Designing a nanobody against a Rap1a immunity protein domain

The target is a Rap1a immunity protein domain-containing protein from an unclassified Oceanicaulis. Every structure and effect described here comes from prediction, and no binding was measured.

Target sequence: MLIALALGLALSDDRPYEADERQYGVWLQQACRIQQTDRNPSQTPADFESFCQCFSDDLRETVSADGFRMMALGSQASIEGRGEIQDWEAVRDMVMTEFEALPEDEQLAIPQSLQTALQACIQLTPPVTR

Starting nanobody: QVQLVESGGGLVQAGGSLRLSCAASGRTFIIYAMGWFRQAPGKEREFVAAILRSGRTTYYADSVKGRFTISRDNAKNTVYLQMNSLKPEDTAVYYCAAEDYFFALLLHDYFVDYWGQGTQVTVSS

Predicted complex (target, then binder):
């Protein structure tokens, strides 16, 4: 193993909550369903299953692998332990630090992907009820 | 879980200045971004400015760059919008907004988790 790889990549490869894209998608969708129910208390998480799947799948196609990881972990932090990730305060702080370390053009690409995903998937949200 | 209270709106002549404040209370440790939107009569609510939790990273709508400055005081959980060189087209209700799902950067109101009551800014010619 190269010393440079051991110093740099080993530190990167030991990131907390490292997973594959499928697992990131699971975390993102779980958090999405909870967040949508928080904002729409007359609805259930099942009502948002199609929207959250569409949203996660669109983001996976439009953001970098690191961006998708950050979004999945950030969404888990925002539900404050109601999902799979219980150490949500540390995850929140870690992801914010990682995001702010990105070049500005990469920082701005993430909200553009969110807008695109919303536009692509918004028709899958349940109809507004009283 | 989070309450936002705006202040500092009012009537001002074109070319003048105002400073808006937004005090956050409640579970403020969950907030990742705060900022301002505005809505003029008959128009959609539009993004104005945002500041991230650290206070170091800010974003502005093109229409306000160079004239408006967003800042925050983390000890007071308060965000400020200094508005200089005001124009009649800046007339709107200004809403404080907060996001507990970062990466939207308050660029689209769909992702805003918490809203203030709004404060009127009127710029006369």
């Amino acid at each position: 193993m190269l010393i440079a790889l051991a110093l740099g990549l080993a530190l990167s490869d030991d990131r907390p909550y490292e997973a594959d894209e499928r697992q990131y998608g699971v975390w993102l969708q779980q958090a999405c369903r909870i967040q949508q129910t928080d904002r729409n208390p007359s609805q259930t998480p099942a009502d948002f299953e199609s929207f959250c799947q569409c949203f996660s799948d669109d983001l996976r196609e439009t953001v970098s692998a690191d961006g998708f990881r950050m979004m999945a972990l950030g969404s888990q932090a925002s539900i404050e332990g109601r999902g799979e990730i219980q150490d949500w305060e540390a995850v929140r702080d870690m992801v914010m630090t990682e995001f702010e370390a990105l070049p500005e053009d990469e920082q701005l690409a993430i909200p553009q992907s969110l807008q695109t995903a919303l536009q692509a998937c918004i028709q899958l949200t349940p109809p507004v009820t009283r | 879980q989070v309450q936002l209270v705006e202040s500092g709106g009012g009537l001002v002549q074109a070319g003048g200045s105002l400073r808006l404040s937004c005090a956050a209370s409640g579970r403020t440790f969950i907030i990742y971004a705060m900022g301002w939107f505005r809505q003029a009569p008959g128009k959609e609510r539009e993004f104005v400015a945002a500041i991230l939790r650290s206070g170091r990273t800010t974003y502005y709508a093109d229409s306000v760059k160079g004239r408006f400055t967003i800042s925050r005081d983390n000890a007071k959980n308060t965000v400020y919008l200094q508005m200089n060189s005001l124009k009649p087209e800046d007339t709107a209700v200004y809403y404080c907004a907060a996001e507990d799902y970062f990466f939207a950067l308050l660029l689209h109101d769909y992702f805003v988790d918490y809203w203030g009551q709004g404060t009127q800014v009127t710029v006369s010619s």

Numbering runs sequentially along each chain rather than following an antibody scheme. The nanobody sits on a mostly helical surface. In CDR1, R27 forms a salt bridge with target E80, and Y32 lies against target R92 and M96. In CDR2, L52 touches target F99, while S54, R56 and T57 make polar contacts with target E100. CDR3 supplies most of the hydrophobic contact: F102 and F103 reach the patch around target M71, V95 and F99, and Y110 and F111 meet target F55, L114, L118 and I122.

Each mutant is compared with the parent, the best design so far, which is initially the starting nanobody.

Mutant 1. Y101H with F111D leaves predicted binding about the same. Both CDR3 positions give up target L114, and D111 finds no steady partner. H101 hydrogen-bonds to target R39, and nanobody D100 gains a salt bridge there, so polar contacts may offset the lost packing. The parent stays.

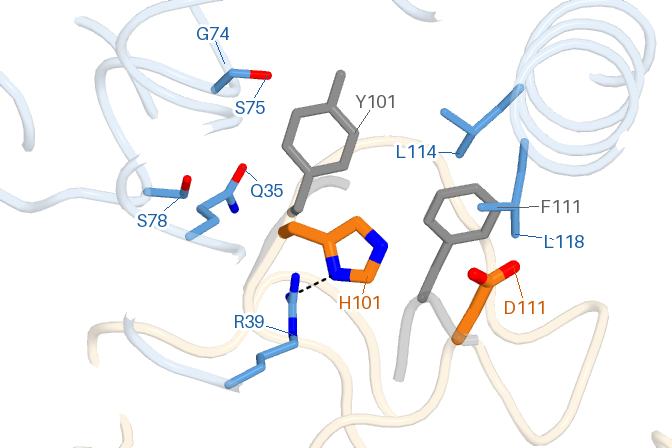
Y101H and F111D near target R39 and L114, with old side chains gray, new ones orange and target residues blue. Here and below, any dashes link polar atoms that lie close in one sampled model; the description keeps to bonds found in a majority of the models.

Mutant 2. F103N with F111R is expected to reduce affinity sharply. The two phenylalanines cover hydrophobic surface, around target M71 and F55 respectively, that polar replacements probably suit poorly. The mutant has no reliable placement, so its contacts cannot be read.

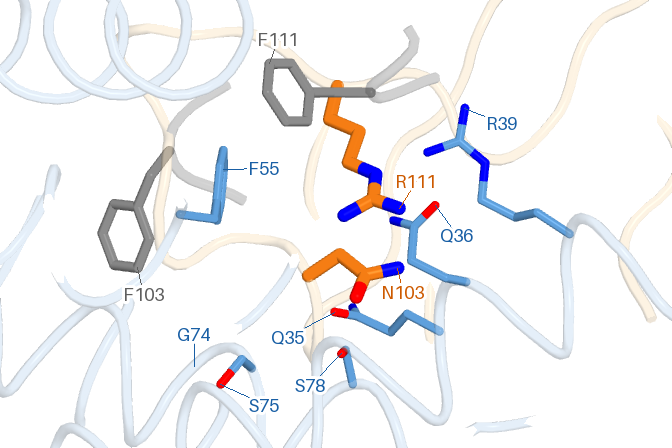
F103N and F111R overlaid on the parent's pose, near target Q35, R39 and F55.

Mutant 3. With L105R and F111L, computed binding goes far down, and the pose becomes uncertain. In the parent, L105 rests on target F99 and P111, a plausibly awkward place for a charge. Position 111 also loses its ring, so the causes cannot be separated.

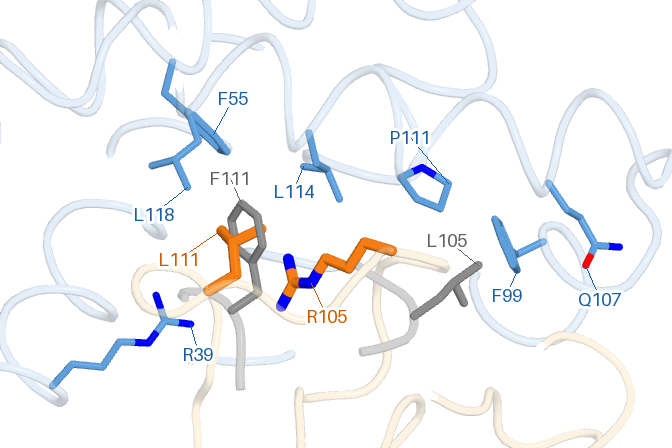
L105R and F111L beside target F55, F99, P111 and L114.

Mutant 4. Y32D with L107P comes out far behind in the prediction, without a trustworthy pose. Aspartate removes the ring lying on target R92 and M96. Proline replaces a leucine that touches target P111 and may also distort CDR3.

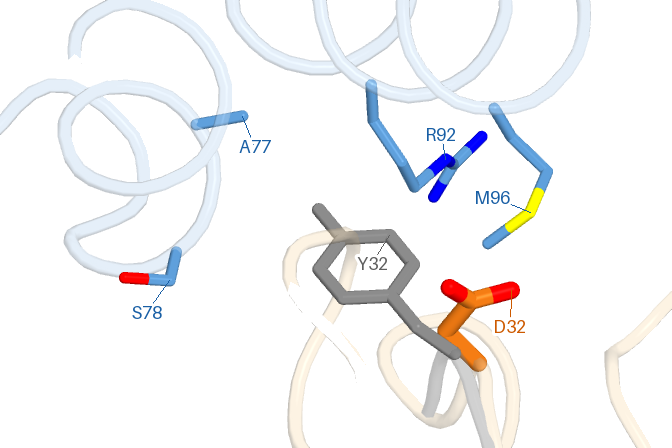
Y32D overlaid on the parent's pose, near target R92 and M96.

Mutant 5. S54N with D109I is predicted to diminish binding. N54 loses the serine's hydrogen bond to target E100, while position 109 has no steady contact before or after. The nanobody shifts, and its F29 loses a backbone hydrogen bond to target R92. An indirect effect on loop shape is possible.

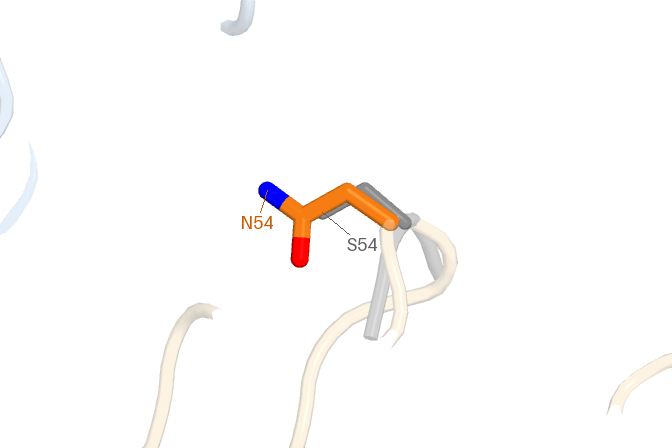
S54N with the parent overlaid on the new pose, and no target residue near enough to show.

Mutant 6. Y101K with F111R is expected to reduce affinity greatly, and no dependable pose emerges. Two rings that touch target L114 become positive side chains. Since histidine and aspartate were tolerated here, repulsion from nearby target R39 may matter more than losing the rings.

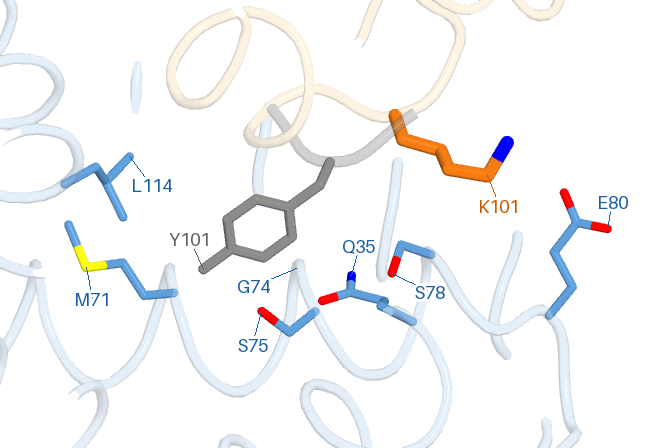
Y101K near target Q35, S78 and L114.

Mutant 7. R56H with F103Y makes little difference to computed binding. H56 loses the salt bridge to target E100, which suggests that the bridge is dispensable. Y103 touches less of the hydrophobic patch but keeps target M71 and F99, perhaps enough to do the job. The parent is unchanged.

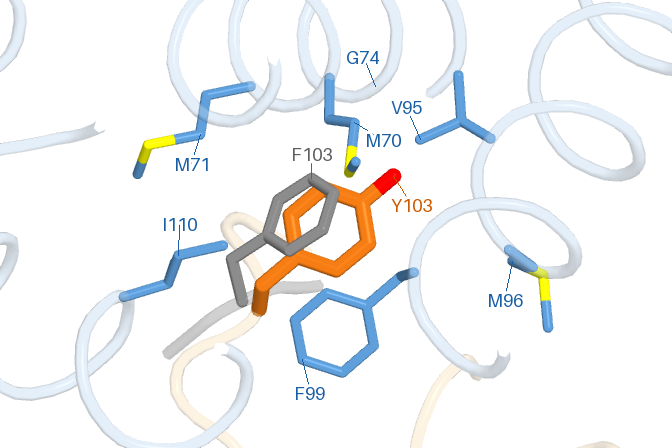
F103Y among target M70, M71, V95 and F99.

Mutant 8. L105Y with F111P is predicted to diminish binding severely, leaving the placement unresolved. Tyrosine may be too bulky for the leucine's place between target F99 and P111. Proline removes the ring against target F55 and constrains the backbone, so either substitution could be responsible.

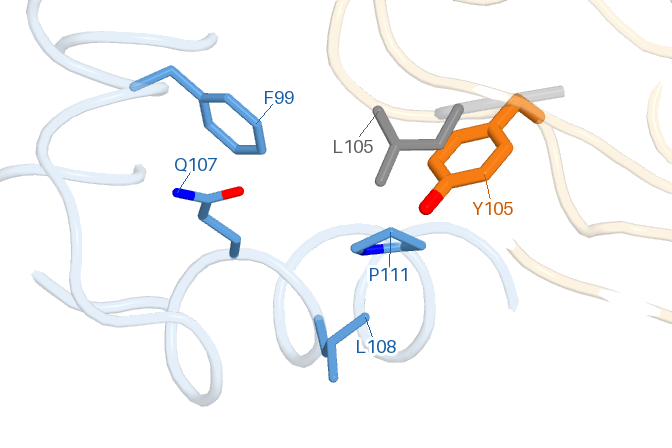
L105Y beside target F99, L108 and P111.

Mutant 9. F103Q with Y110Q comes out behind in the prediction. Q103 abandons the methionine-rich patch and only grazes target L114. Q110 keeps target I122 but loses L118 and the hydrogen bonds to Q36 and R39. Glutamine seems a poor stand-in for a ring on at least one of these surfaces.

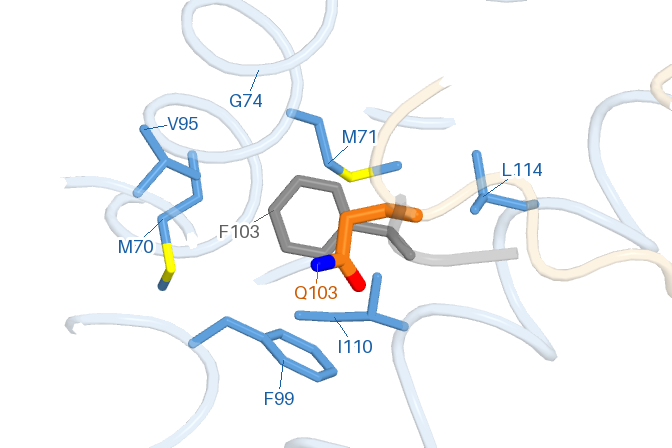
F103Q near target M71, F99 and L114.

Mutant 10. Computed binding goes down with T57L and F111I. L57 trades a hydrogen bond to target E100 for packing on target Q107 and L108. I111 leaves target F55 and L114 and merely brushes Q36 and R39. The whole pose moves, making a single cause hard to assign.

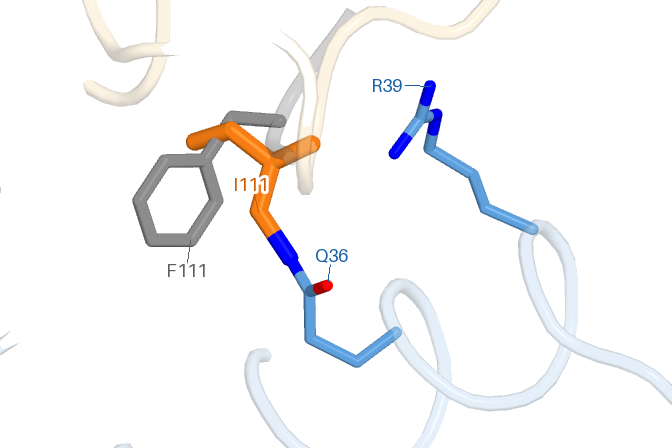
F111I near target Q36 and R39, with the parent overlaid on the new pose.

Mutant 11. Y32F with L52F is expected to enhance affinity. F32 keeps target M96 and exchanges R92 for F99, while F52 keeps target F99 and lets go of E100. Two nonpolar rings now meet the same target phenylalanine, which may outweigh the hydrogen bonds lost by nanobody F29 and T57. This mutant becomes the parent, carrying both substitutions forward.

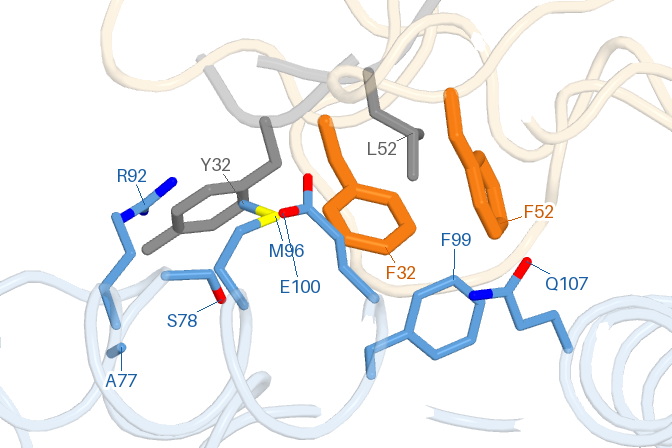
Y32F and L52F around target R92, M96 and F99.

Mutant 12. S54P with Y110L is predicted to diminish binding. S54 only skims target E100 in this parent, and proline makes no steady contact. L110 retains target I122 and reaches R39 and R130, but loses L118 and the hydrogen bond to Q36 as the pose shifts. Hydrophobicity alone may not replace tyrosine here.

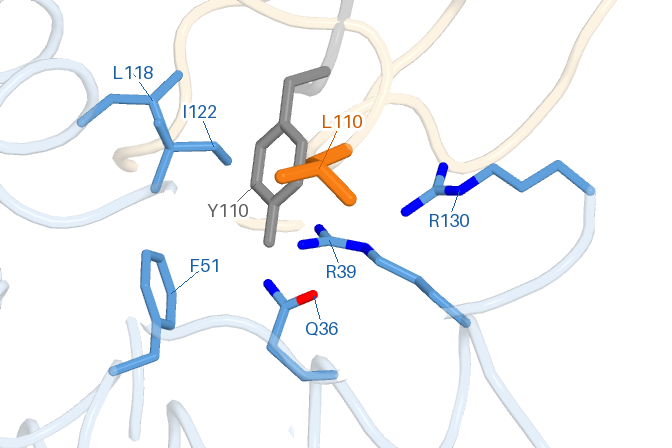
Y110L near target Q36, L118, I122 and R130.

Mutant 13. With F32S and F103P, computed binding goes down. S32 keeps target M96 but loses F99. P103 keeps target F99 but loses M70, M71 and V95. The smaller side chains probably leave too much hydrophobic surface uncovered, despite new contacts between nanobody Y101 and target E80.

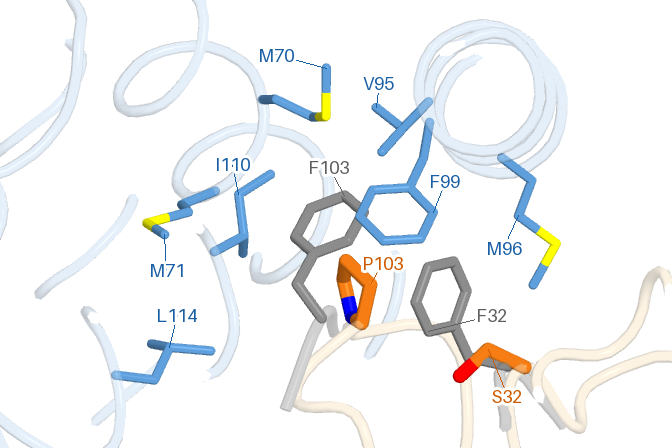
F32S and F103P near target M71, M96 and F99.

Mutant 14. F52H with R53L is expected to reduce affinity. H52 still touches target F99, though with a more polar ring, and L53 loses the arginine's packing on target M96. Nanobody F32 also slips off target F99, suggesting a looser aromatic cluster.

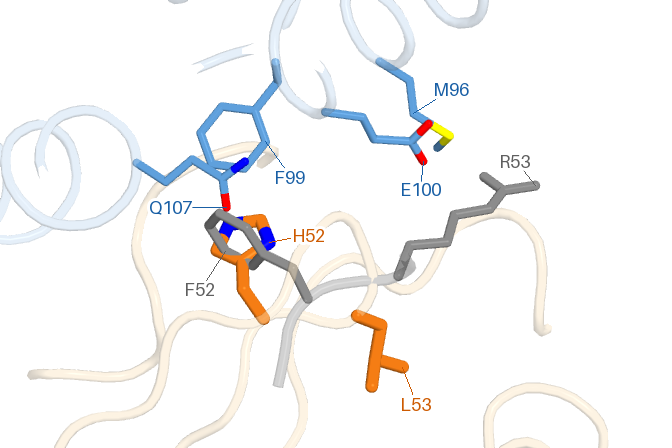
F52H and R53L beside target M96, F99 and E100.

Mutant 15. L106A with L107R comes out ahead in the prediction. L106 has no steady contact, whereas A106 packs on target L114. Position 107 moves from target P111 to Q115, a polar neighbor better suited to arginine. Nanobody F52 and Y59 now reach target P111. The small alanine may let CDR3 settle differently, but neither substitution is tested alone. Both pass into the new parent.

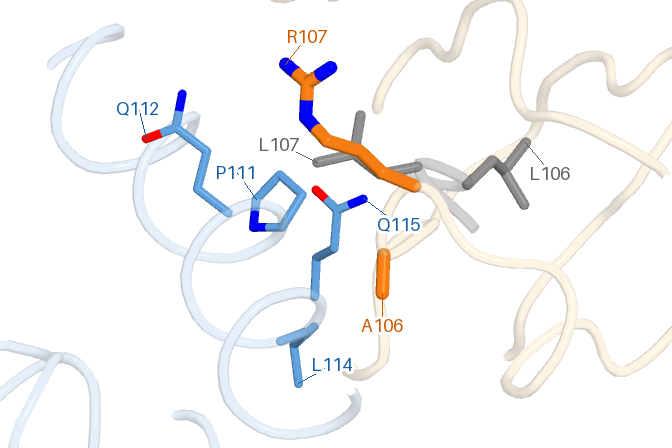
L106A and L107R beside target P111, L114 and Q115.

Mutant 16. Y101F with H108E leaves computed binding essentially level. Y101 only grazes target G74 and S78, while F101 packs on target Q35 and S75. E108 keeps target L118 and adds a hydrogen bond to Q115, and nanobody Y110 loses target T125. The added contacts bring no clear predicted gain, and the parent stays.

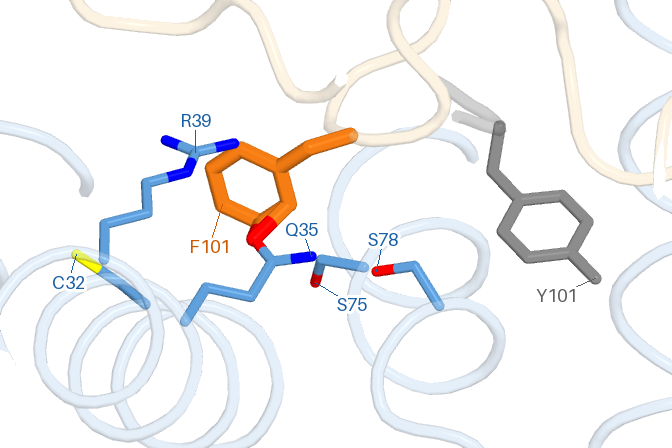
Y101F near target Q35, S75 and S78, with the parent overlaid on the new pose.

Mutant 17. F29S with Y110G is predicted to diminish binding greatly. S29 replaces packing on target R92 with hydrogen bonds to E80 and R92. Y110 spans target Q36, F51, L118, I122 and T125, whereas glycine scarcely reaches L118. The pose shifts, and losing that broad contact is the likelier cause, though it is not isolated.

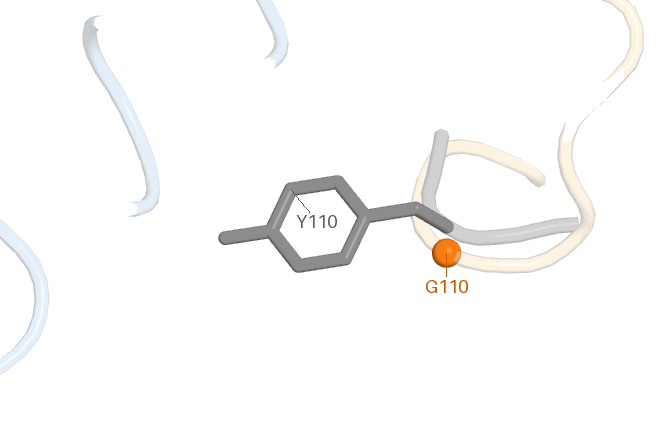
Y110G with the parent overlaid on the new pose, and no target residue near enough to show.

The best design overall is mutant 15, which carries Y32F, L52F, L106A and L107R. It comes out far ahead of the start in the prediction, with a confidently modelled interface.

Final nanobody: QVQLVESGGGLVQAGGSLRLSCAASGRTFIIFAMGWFRQAPGKEREFVAAIFRSGRTTYYADSVKGRFTISRDNAKNTVYLQMNSLKPEDTAVYYCAAEDYFFALARHDYFVDYWGQGTQVTVSS

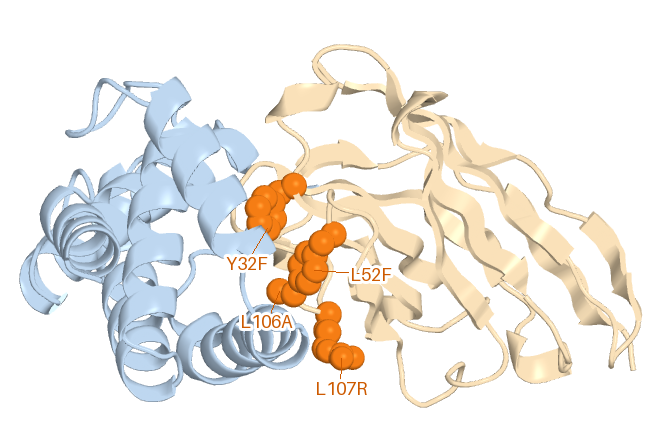
The final complex, with the target pale blue, the nanobody pale orange and side chains that differ from the start as orange spheres.

The predictions favor a binder that covers this target's hydrophobic patches with rings. Nanobody F32 and F52 converge on target F99, and F102 covers target M70, M71, F99 and I110. In the final model, F103 has moved to target Q35, F55 and S75. Tyrosine is preferred at nanobody 110, where it packs on target L118 and I122 while hydrogen-bonding to Q36. A small residue at 106 paired with arginine at 107 suits target L114 and Q115. Salt bridges from nanobody R27 to target E80 and from D113 to target R39 complete the interface, while positions 56, 101 and 108 tolerate some change.

Because every mutant changes two positions, the cautions are inferences. The predictions disfavor small or polar replacements for the rings at nanobody 32, 52, 103 and 110, although tyrosine is tolerated at 103. They also argue for keeping S54 and L105, and for avoiding proline in CDR3 and positive charge at 111.